Biochemist: The target is an Hpt domain-containing protein from Pseudomonadota: MTREVIALFRTDAVLRLDAIGEAIRSDDAQALSWASHALVGAAGNVGAVAMQSVGMALETHAKTGVVPVNATQQLERLRGYWEKTRAVLDNWL

The starting binder is this nanobody: QVQLQESGGGLVQAGGSLRLSCAVSGIAVSSLIMYWYRQAPGKQRELVAIILPSGITFYADSAKGRFTISRDNTKNTVYLQMDNLKPEDTAVYYCNAKRGSANYWGQGTQVTVSS

Backbone model:
Amino acid sequence: MTREVIALFRTDAVLRLDAIGEAIRSDDAQALSWASHALVGAAGNVGAVAMQSVGMALETHAKTGVVPVNATQQLERLRGYWEKTRAVLDNWL
Amino acid sequence: QVQLQESGGGLVQAGGSLRLSCAVSGIAVSSLIMYWYRQAPGKQRELVAIILPSGITFYADSAKGRFTISRDNTKNTVYLQMDNLKPEDTAVYYCNAKRGSANYWGQGTQVTVSS
Repeated sequence: MTREVIALFRTDAVLRLDAIGEAIRSDDAQALSWASHALVGAAGNVGAVAMQSVGMALETHAKTGVVPVNATQQLERLRGYWEKTRAVLDNWL
Repeated sequence: QVQLQESGGGLVQAGGSLRLSCAVSGIAVSSLIMYWYRQAPGKQRELVAIILPSGITFYADSAKGRFTISRDNTKNTVYLQMDNLKPEDTAVYYCNAKRGSANYWGQGTQVTVSS
């Protein structure tokens, strides 16, 4: 894993978390599915397994056509995992 | 009343470009999640691109690197720039807007790509 990949993930993760929030606020399952998919891909590139797992669950549920009732809670879990992941990656940079 | 009106479709040779427009009236386009869908004959309608109120965009794999969704808030219009068109891009293209439970569709514009 290179410093470039880590720097790209830091920027990309914030973007994807914001997009998930927008999809939830709009009650838009299609947007949530696509935003969650993008987060899963980005998290996988840096081995952020907890983020990947929560993102995959959100994506899977959103593909059924509904925003999960616990989606806001799951976003807060993602943000917490992001903070922990960012701290680890910052030590690498 | 909220209305979406597509334009810019037509016939183009493979490798060519088209720019679709979706004019929105009755609501600020910046407050909406805006979509482009397409439907080829005999196929299900498929999502092509999304633009969020924040300006964040997403694309279908078939569109990545060739299509660009954009928004002009002053003209209250969303665009789909389509480059390096292929015969498989032939479809009716629809713009779609969502806000909460409200769901608005345009009439569609035909894009035909000849080999």

How does it sit on the target?

Structural biologist: It has no reliably predicted placement. All structures and mutation effects here are inferred from computation rather than measured. Numbering runs sequentially along each chain, without an antibody scheme.

Biochemist: Let's compare each candidate with the best design so far, the parent sequence. What's the binding outcome of p.Tyr59Met?

Structural biologist: No meaningful shift is predicted. A flexible side chain replaces an aromatic one in the binder's CDR2 loop, but the placement stays uncertain. The parent sequence stands.

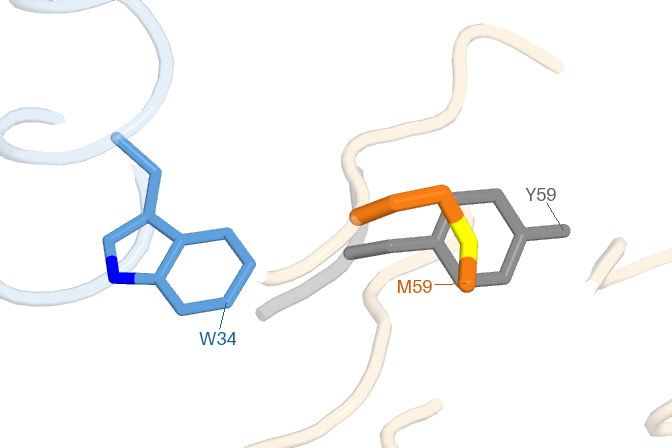
The p.Tyr59Met site with target Trp34, showing the old side chain in gray, the new in orange and the target in blue. Here and below, any dashes link polar atoms that lie close in one sampled model; only those that persist from model to model count as bonds in the text.

Biochemist: How does p.Ser54Tyr alter the way the binder recognises the target?

Structural biologist: Predicted recognition worsens. A small CDR2 side chain becomes a bulky ring, but neither version docks clearly enough to show why that hurts.

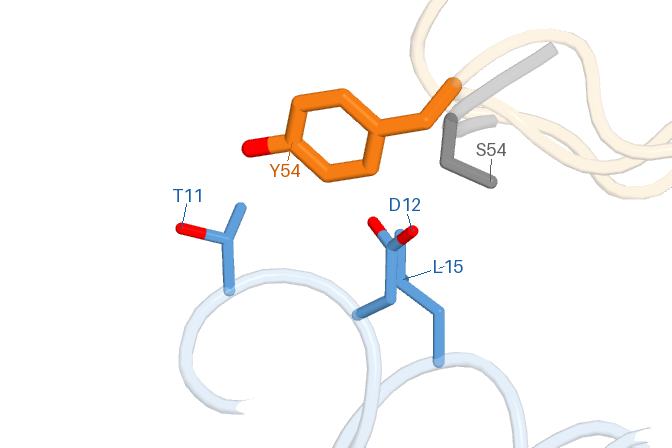
The p.Ser54Tyr site with target Thr11, Asp12 and Leu15, the old binder overlaid on the new pose.

Biochemist: Summarise the binding consequence of p.Leu52Arg/p.Phe58Ser/p.Tyr59His.

Structural biologist: Reduced binding is expected. CDR2 trades hydrophobic surface for polar and charged groups. Without a dependable pose or separate variants, I can't single out a cause.

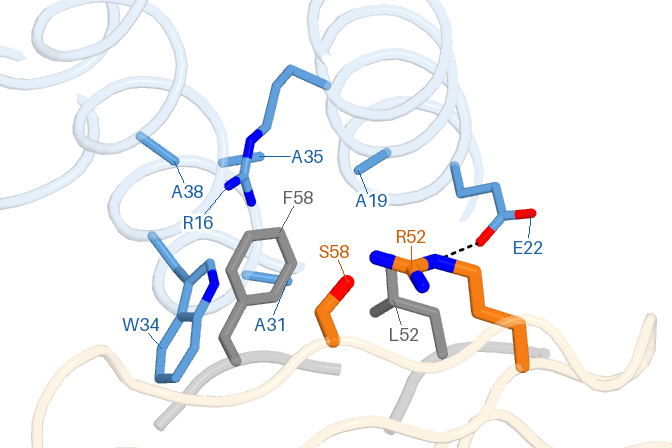
The p.Leu52Arg/p.Phe58Ser sites with target residues including Ala19, Glu22 and Trp34.

Biochemist: What's the outcome of p.Phe58Trp?

Structural biologist: A predicted reduction. This CDR2 position stays aromatic but grows, so size may matter, though there are no trustworthy contacts to confirm it.

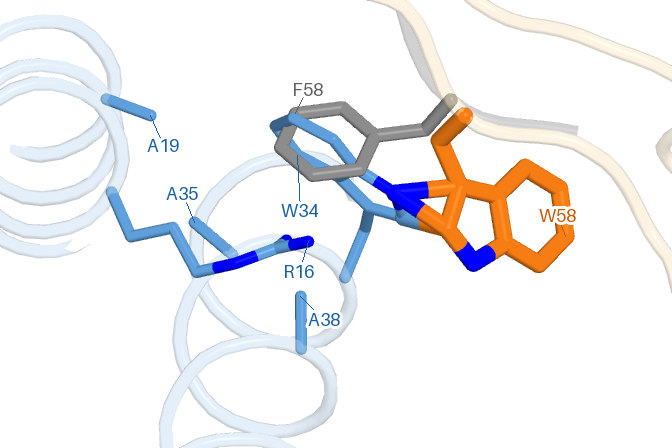
The p.Phe58Trp site with target Arg16, Ala19, Trp34, Ala35 and Ala38.

Biochemist: How does p.Leu32Ser alter recognition?

Structural biologist: Modelled recognition is essentially unchanged. A small polar residue in place of this CDR1 leucine leaves the docking unresolved, and the mutation isn't kept.

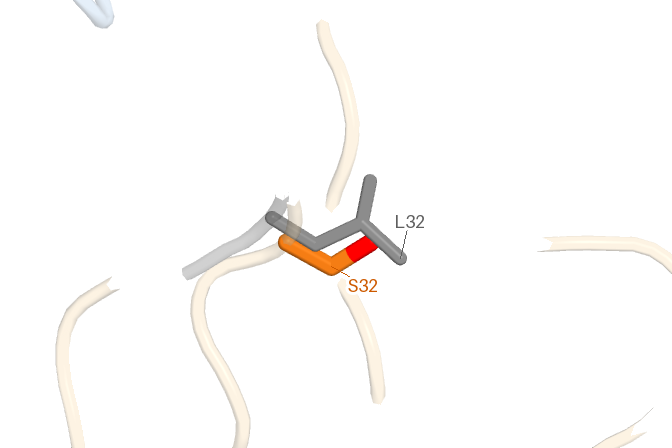
The p.Leu32Ser site, with no target residue near enough to draw.

Biochemist: Summarise the consequence of p.Leu52Thr.

Structural biologist: Reduced binding, by prediction. Threonine gives CDR2 less hydrophobic reach than leucine, which might matter, but neither pose is settled. The starting design remains the parent sequence.

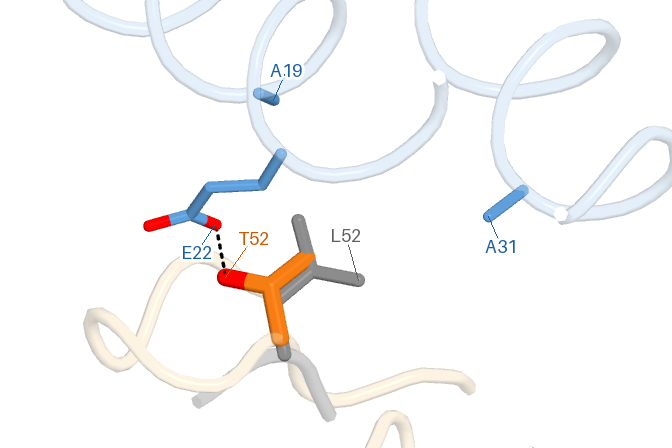
The p.Leu52Thr site with target Ala19, Glu22 and Ala31.

Biochemist: What's the binding outcome of p.Tyr35Lys?

Structural biologist: A large predicted improvement. With tyrosine at this CDR1 position, the binder has no clear placement. With lysine it takes a defined pose and forms a salt bridge to Asp28, in a target loop. The long, positive side chain plausibly anchors the binder on that carboxylate as neutral tyrosine cannot. This becomes the parent sequence.

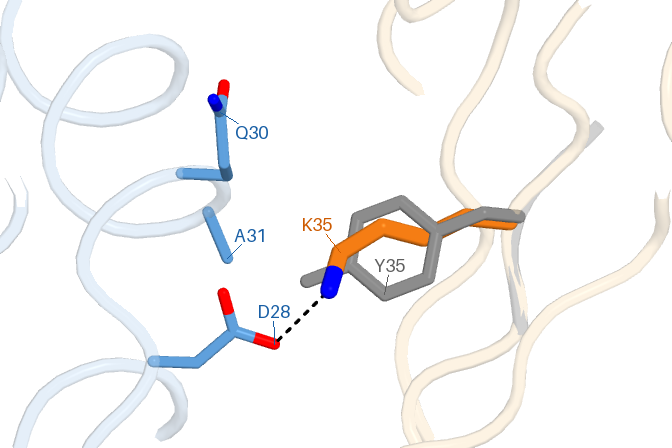
The p.Tyr35Lys site with target Asp28, Gln30 and Ala31.

Biochemist: How does p.Ile33Asn alter recognition?

Structural biologist: Predicted recognition improves. In CDR1, isoleucine rests against target Ser26, Asp28 and Ala31, whereas asparagine hydrogen-bonds to Ser26 and Asp28. An amide probably suits this polar patch better than a hydrocarbon, which covers polar groups without offering them a partner. The mutation is carried forward.

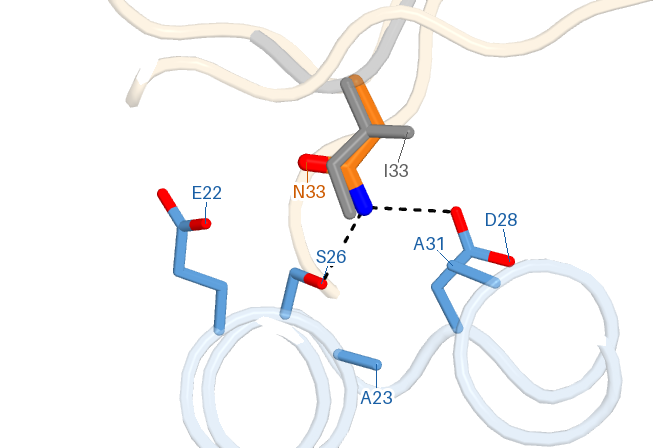
The p.Ile33Asn site with target residues including Ser26, Asp28 and Ala31.

Biochemist: Summarise the consequence of p.Ile50Gly/p.Phe58Leu/p.Gly100Pro.

Structural biologist: Greatly reduced binding is predicted. In CDR2, Ile50 lies against target Ala31 and Trp34, while glycine keeps no lasting contact. Binder Phe58 covers target Ala19, Trp34, Ala35 and Ala38; leucine picks up Ala31 but loses Ala19 and Ala38.

In CDR3, Gly100 shares a backbone-to-backbone hydrogen bond with target Ser26, whereas proline, which has no backbone NH, only leans on it. Binder Ile56 gains contact with target Asp18. Lost packing and the lost bond could both contribute.

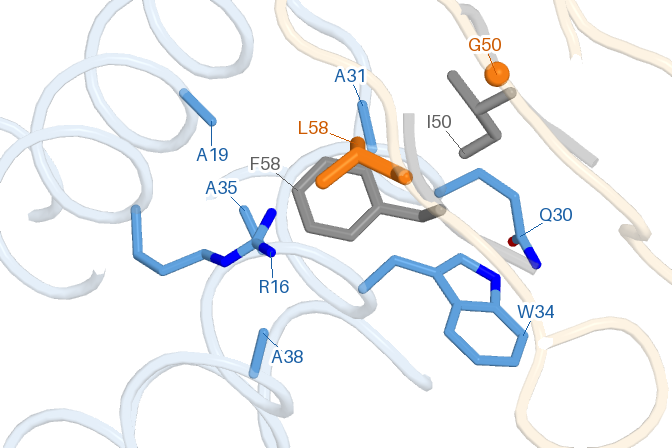
The p.Ile50Gly/p.Phe58Leu sites with target residues including Ala19, Ala31, Trp34 and Ala38.

Biochemist: What's the outcome of p.Leu52Ser/p.Ile56Asn/p.Phe58Asp?

Structural biologist: A large reduction in computed binding. In the parent sequence, these CDR2 residues cover the target's helices: Leu52 meets target Ala19 and Glu22, Ile56 meets Leu15 and Ala19, and Phe58 meets Trp34 and nearby alanines.

The candidate docks differently. Its Ser52 grazes target Gly65 and Val66, and its Asn56 hydrogen-bonds to the backbone of target Thr64. Its Asp58 hydrogen-bonds to target His61 and the Val69 backbone while resting on Pro68 and Val69. I infer that the polar trio suits the original, largely hydrophobic patch poorly. New hydrogen bonds alone don't make a better design.

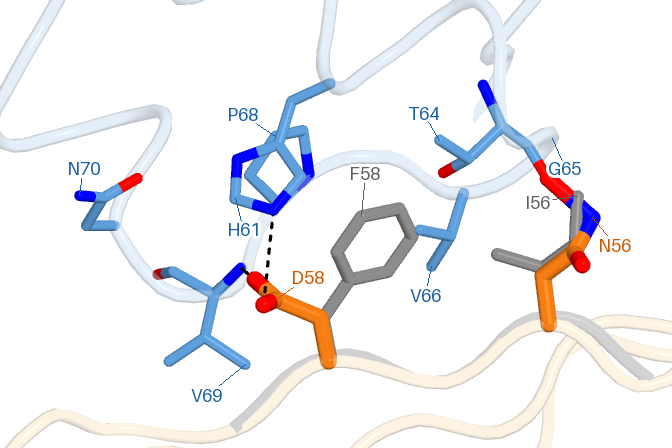
The p.Ile56Asn/p.Phe58Asp sites with target residues including His61, Thr64 and Val69, the old binder overlaid on the new pose.

Biochemist: How does p.Pro53Val alter recognition?

Structural biologist: It is predicted to stay about the same. The CDR2 proline only brushes target Glu22, while valine hydrogen-bonds to it through its own backbone. Replacing proline frees a backbone NH, but the added bond brings no evident benefit, and the parent sequence stays.

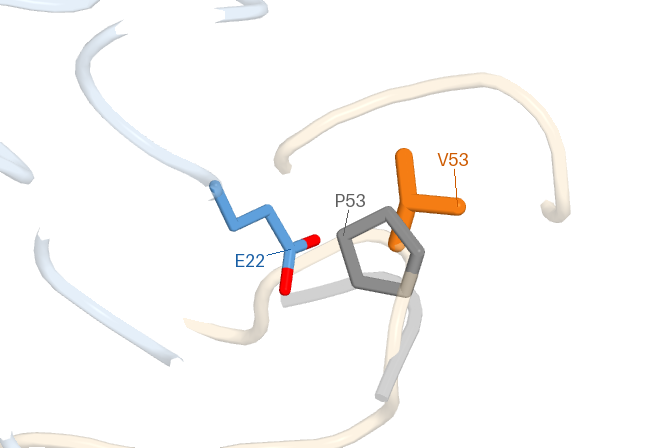
The p.Pro53Val site with target Glu22.

Biochemist: Summarise the consequence of p.Asn33Thr/p.Leu52Phe/p.Gly100Ser.

Structural biologist: Essentially unaltered binding is expected. Binder Thr33 gives up asparagine's hydrogen bonds and just skims target Asp28 and Ala31. Binder Phe52 keeps leucine's contacts and adds target Ala31, while Ser100 preserves the backbone bond to target Ser26.

Elsewhere, binder Pro53 and Lys98 gain packing against target Glu22 and Asp27, respectively. Binder Ser54 loses its bonds to Glu22, and Ile56 leaves target Ala19. Gains and losses may cancel, and the candidate isn't adopted.

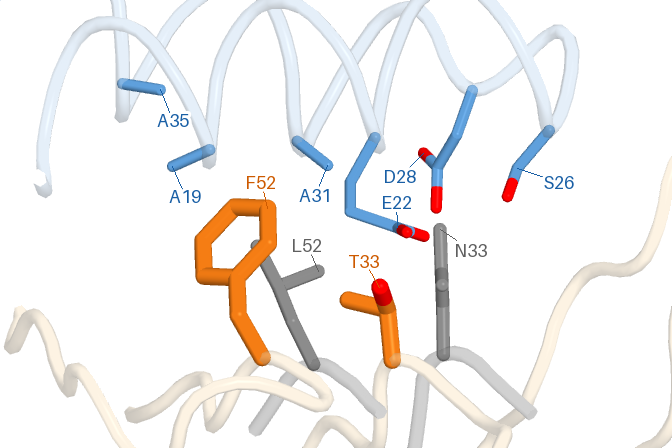
The p.Asn33Thr/p.Leu52Phe sites with target residues including Ala19, Glu22, Ser26 and Asp28.

Biochemist: What's the outcome of p.Phe58Val/p.Tyr59Trp/p.Lys98Arg?

Structural biologist: A large predicted reduction. Binder Val58 still reaches target Trp34 but misses the alanines that phenylalanine covers. Position 59 hardly meets Trp34 with either ring. In CDR3, Arg98 keeps lysine's contact with target Asp28 and hydrogen-bonds to the Asp27 backbone.

Binder Tyr37 gains a hydrogen bond and packing with target Gln30, Ile56 trades target Leu15 for Asp18, and Gly100 loses its bond to target Ser26. The smaller side chain at 58 is a plausible cause, though it isn't isolated.

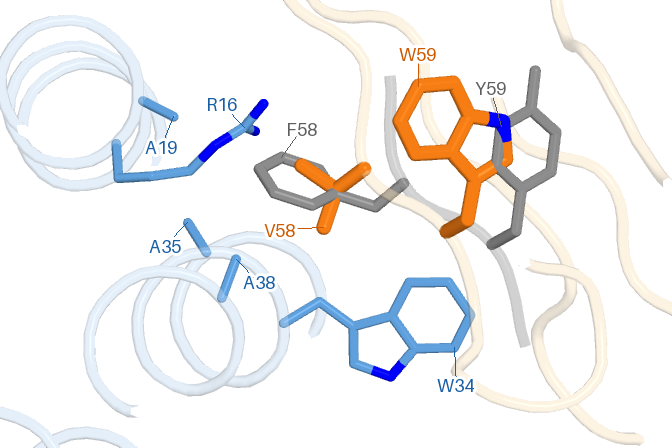
The p.Phe58Val/p.Tyr59Trp sites with target Arg16, Ala19, Trp34, Ala35 and Ala38.

Biochemist: How does p.Leu32Phe/p.Ile56Val/p.Arg99Tyr alter recognition?

Structural biologist: Modelled recognition improves. Binder position 32 makes no consistent target contact before or after. In CDR2, Val56 only grazes target Ala19, where isoleucine rests on both Leu15 and Ala19. In CDR3, Tyr99 settles against target Ser26, which arginine scarcely reaches. Framework Tyr37 also gains packing and a hydrogen bond with target Gln30.

A closer fit around Ser26 and Gln30 may outweigh the lost packing, but no single mutation can take the credit. All three enter the parent sequence.

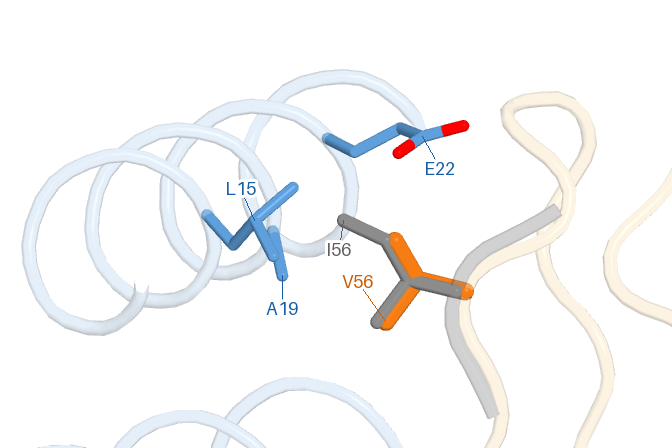
The p.Ile56Val site with target Leu15, Ala19 and Glu22.

Biochemist: Summarise the consequence of p.Leu52Lys/p.Ser54Tyr/p.Phe58Val.

Structural biologist: Sharply reduced binding is predicted, and the binder no longer finds a dependable pose. In the parent sequence, Leu52 and Phe58 cover the target patch around Ala19 and Trp34, and Ser54 hydrogen-bonds to target Glu22 through both backbone and side chain. Changing all three probably strips away much of CDR2's support, and retaining Lys35 isn't enough to compensate.

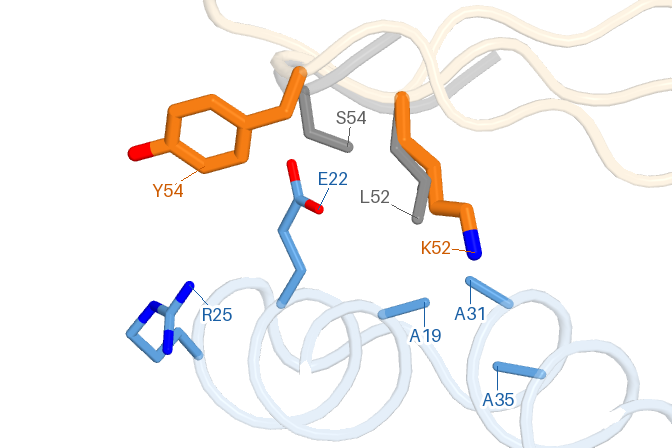
The p.Leu52Lys/p.Ser54Tyr sites with target residues including Ala19, Glu22 and Arg25, the candidate overlaid on the earlier design's pose.

Biochemist: What's the binding outcome of p.Asn33Thr alone?

Structural biologist: A predicted reduction. Asparagine's hydrogen bonds to target Ser26 and Asp28 give way to glancing contact. Threonine is polar too, but its shorter, branched side chain apparently can't bridge those partners. Its companion mutations may have masked this cost earlier, although the parent sequence also differed. Asn33 stays.

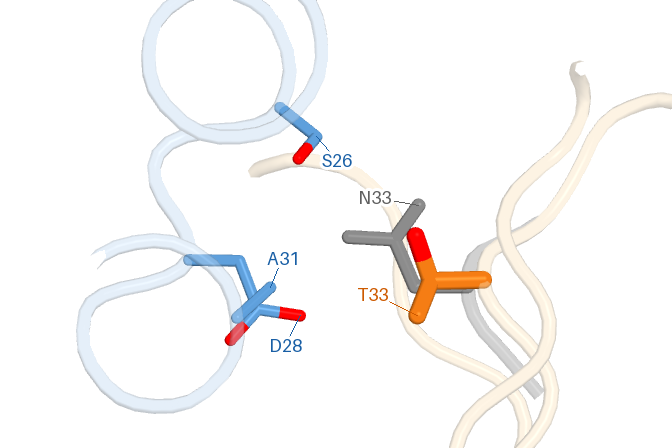
The p.Asn33Thr site with target Ser26, Asp28 and Ala31.

Biochemist: Which design comes out best overall?

Structural biologist: The one carrying p.Leu32Phe/p.Ile33Asn/p.Tyr35Lys/p.Ile56Val/p.Arg99Tyr. It is predicted to be far better than the start, with a confidently modelled interface. Its sequence is: QVQLQESGGGLVQAGGSLRLSCAVSGIAVSSFNMKWYRQAPGKQRELVAIILPSGVTFYADSAKGRFTISRDNTKNTVYLQMDNLKPEDTAVYYCNAKYGSANYWGQGTQVTVSS

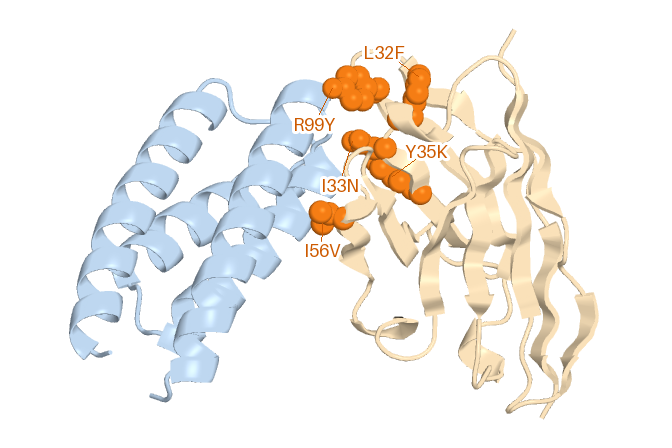
The whole final complex, with the target pale blue, the binder pale orange and side chains that differ from the start as orange spheres.

Biochemist: So what does this target want from a binder?

Structural biologist: The predictions favor polar partners around target Ser26 and Asp28: a positive lysine at binder position 35 and an asparagine amide at 33. Single mutations support both. CDR3 adds to that patch, with Lys98 at target Asp27 and Asp28, and Tyr99 and the Gly100 backbone at Ser26.

Over the target's Trp34 and helical alanines, they favor hydrophobic cover from binder Ile50, Leu52 and Phe58, joined by framework Leu47 and Ala60. Binder Ser54 and Tyr37 add hydrogen bonds to target Glu22 and Gln30, respectively.

They argue against threonine alone at binder position 33, tyrosine at 54, and polar or charged residues at 52. They also favor leaving Phe58 in place, since every candidate that replaces it fares worse, though most carry other mutations too.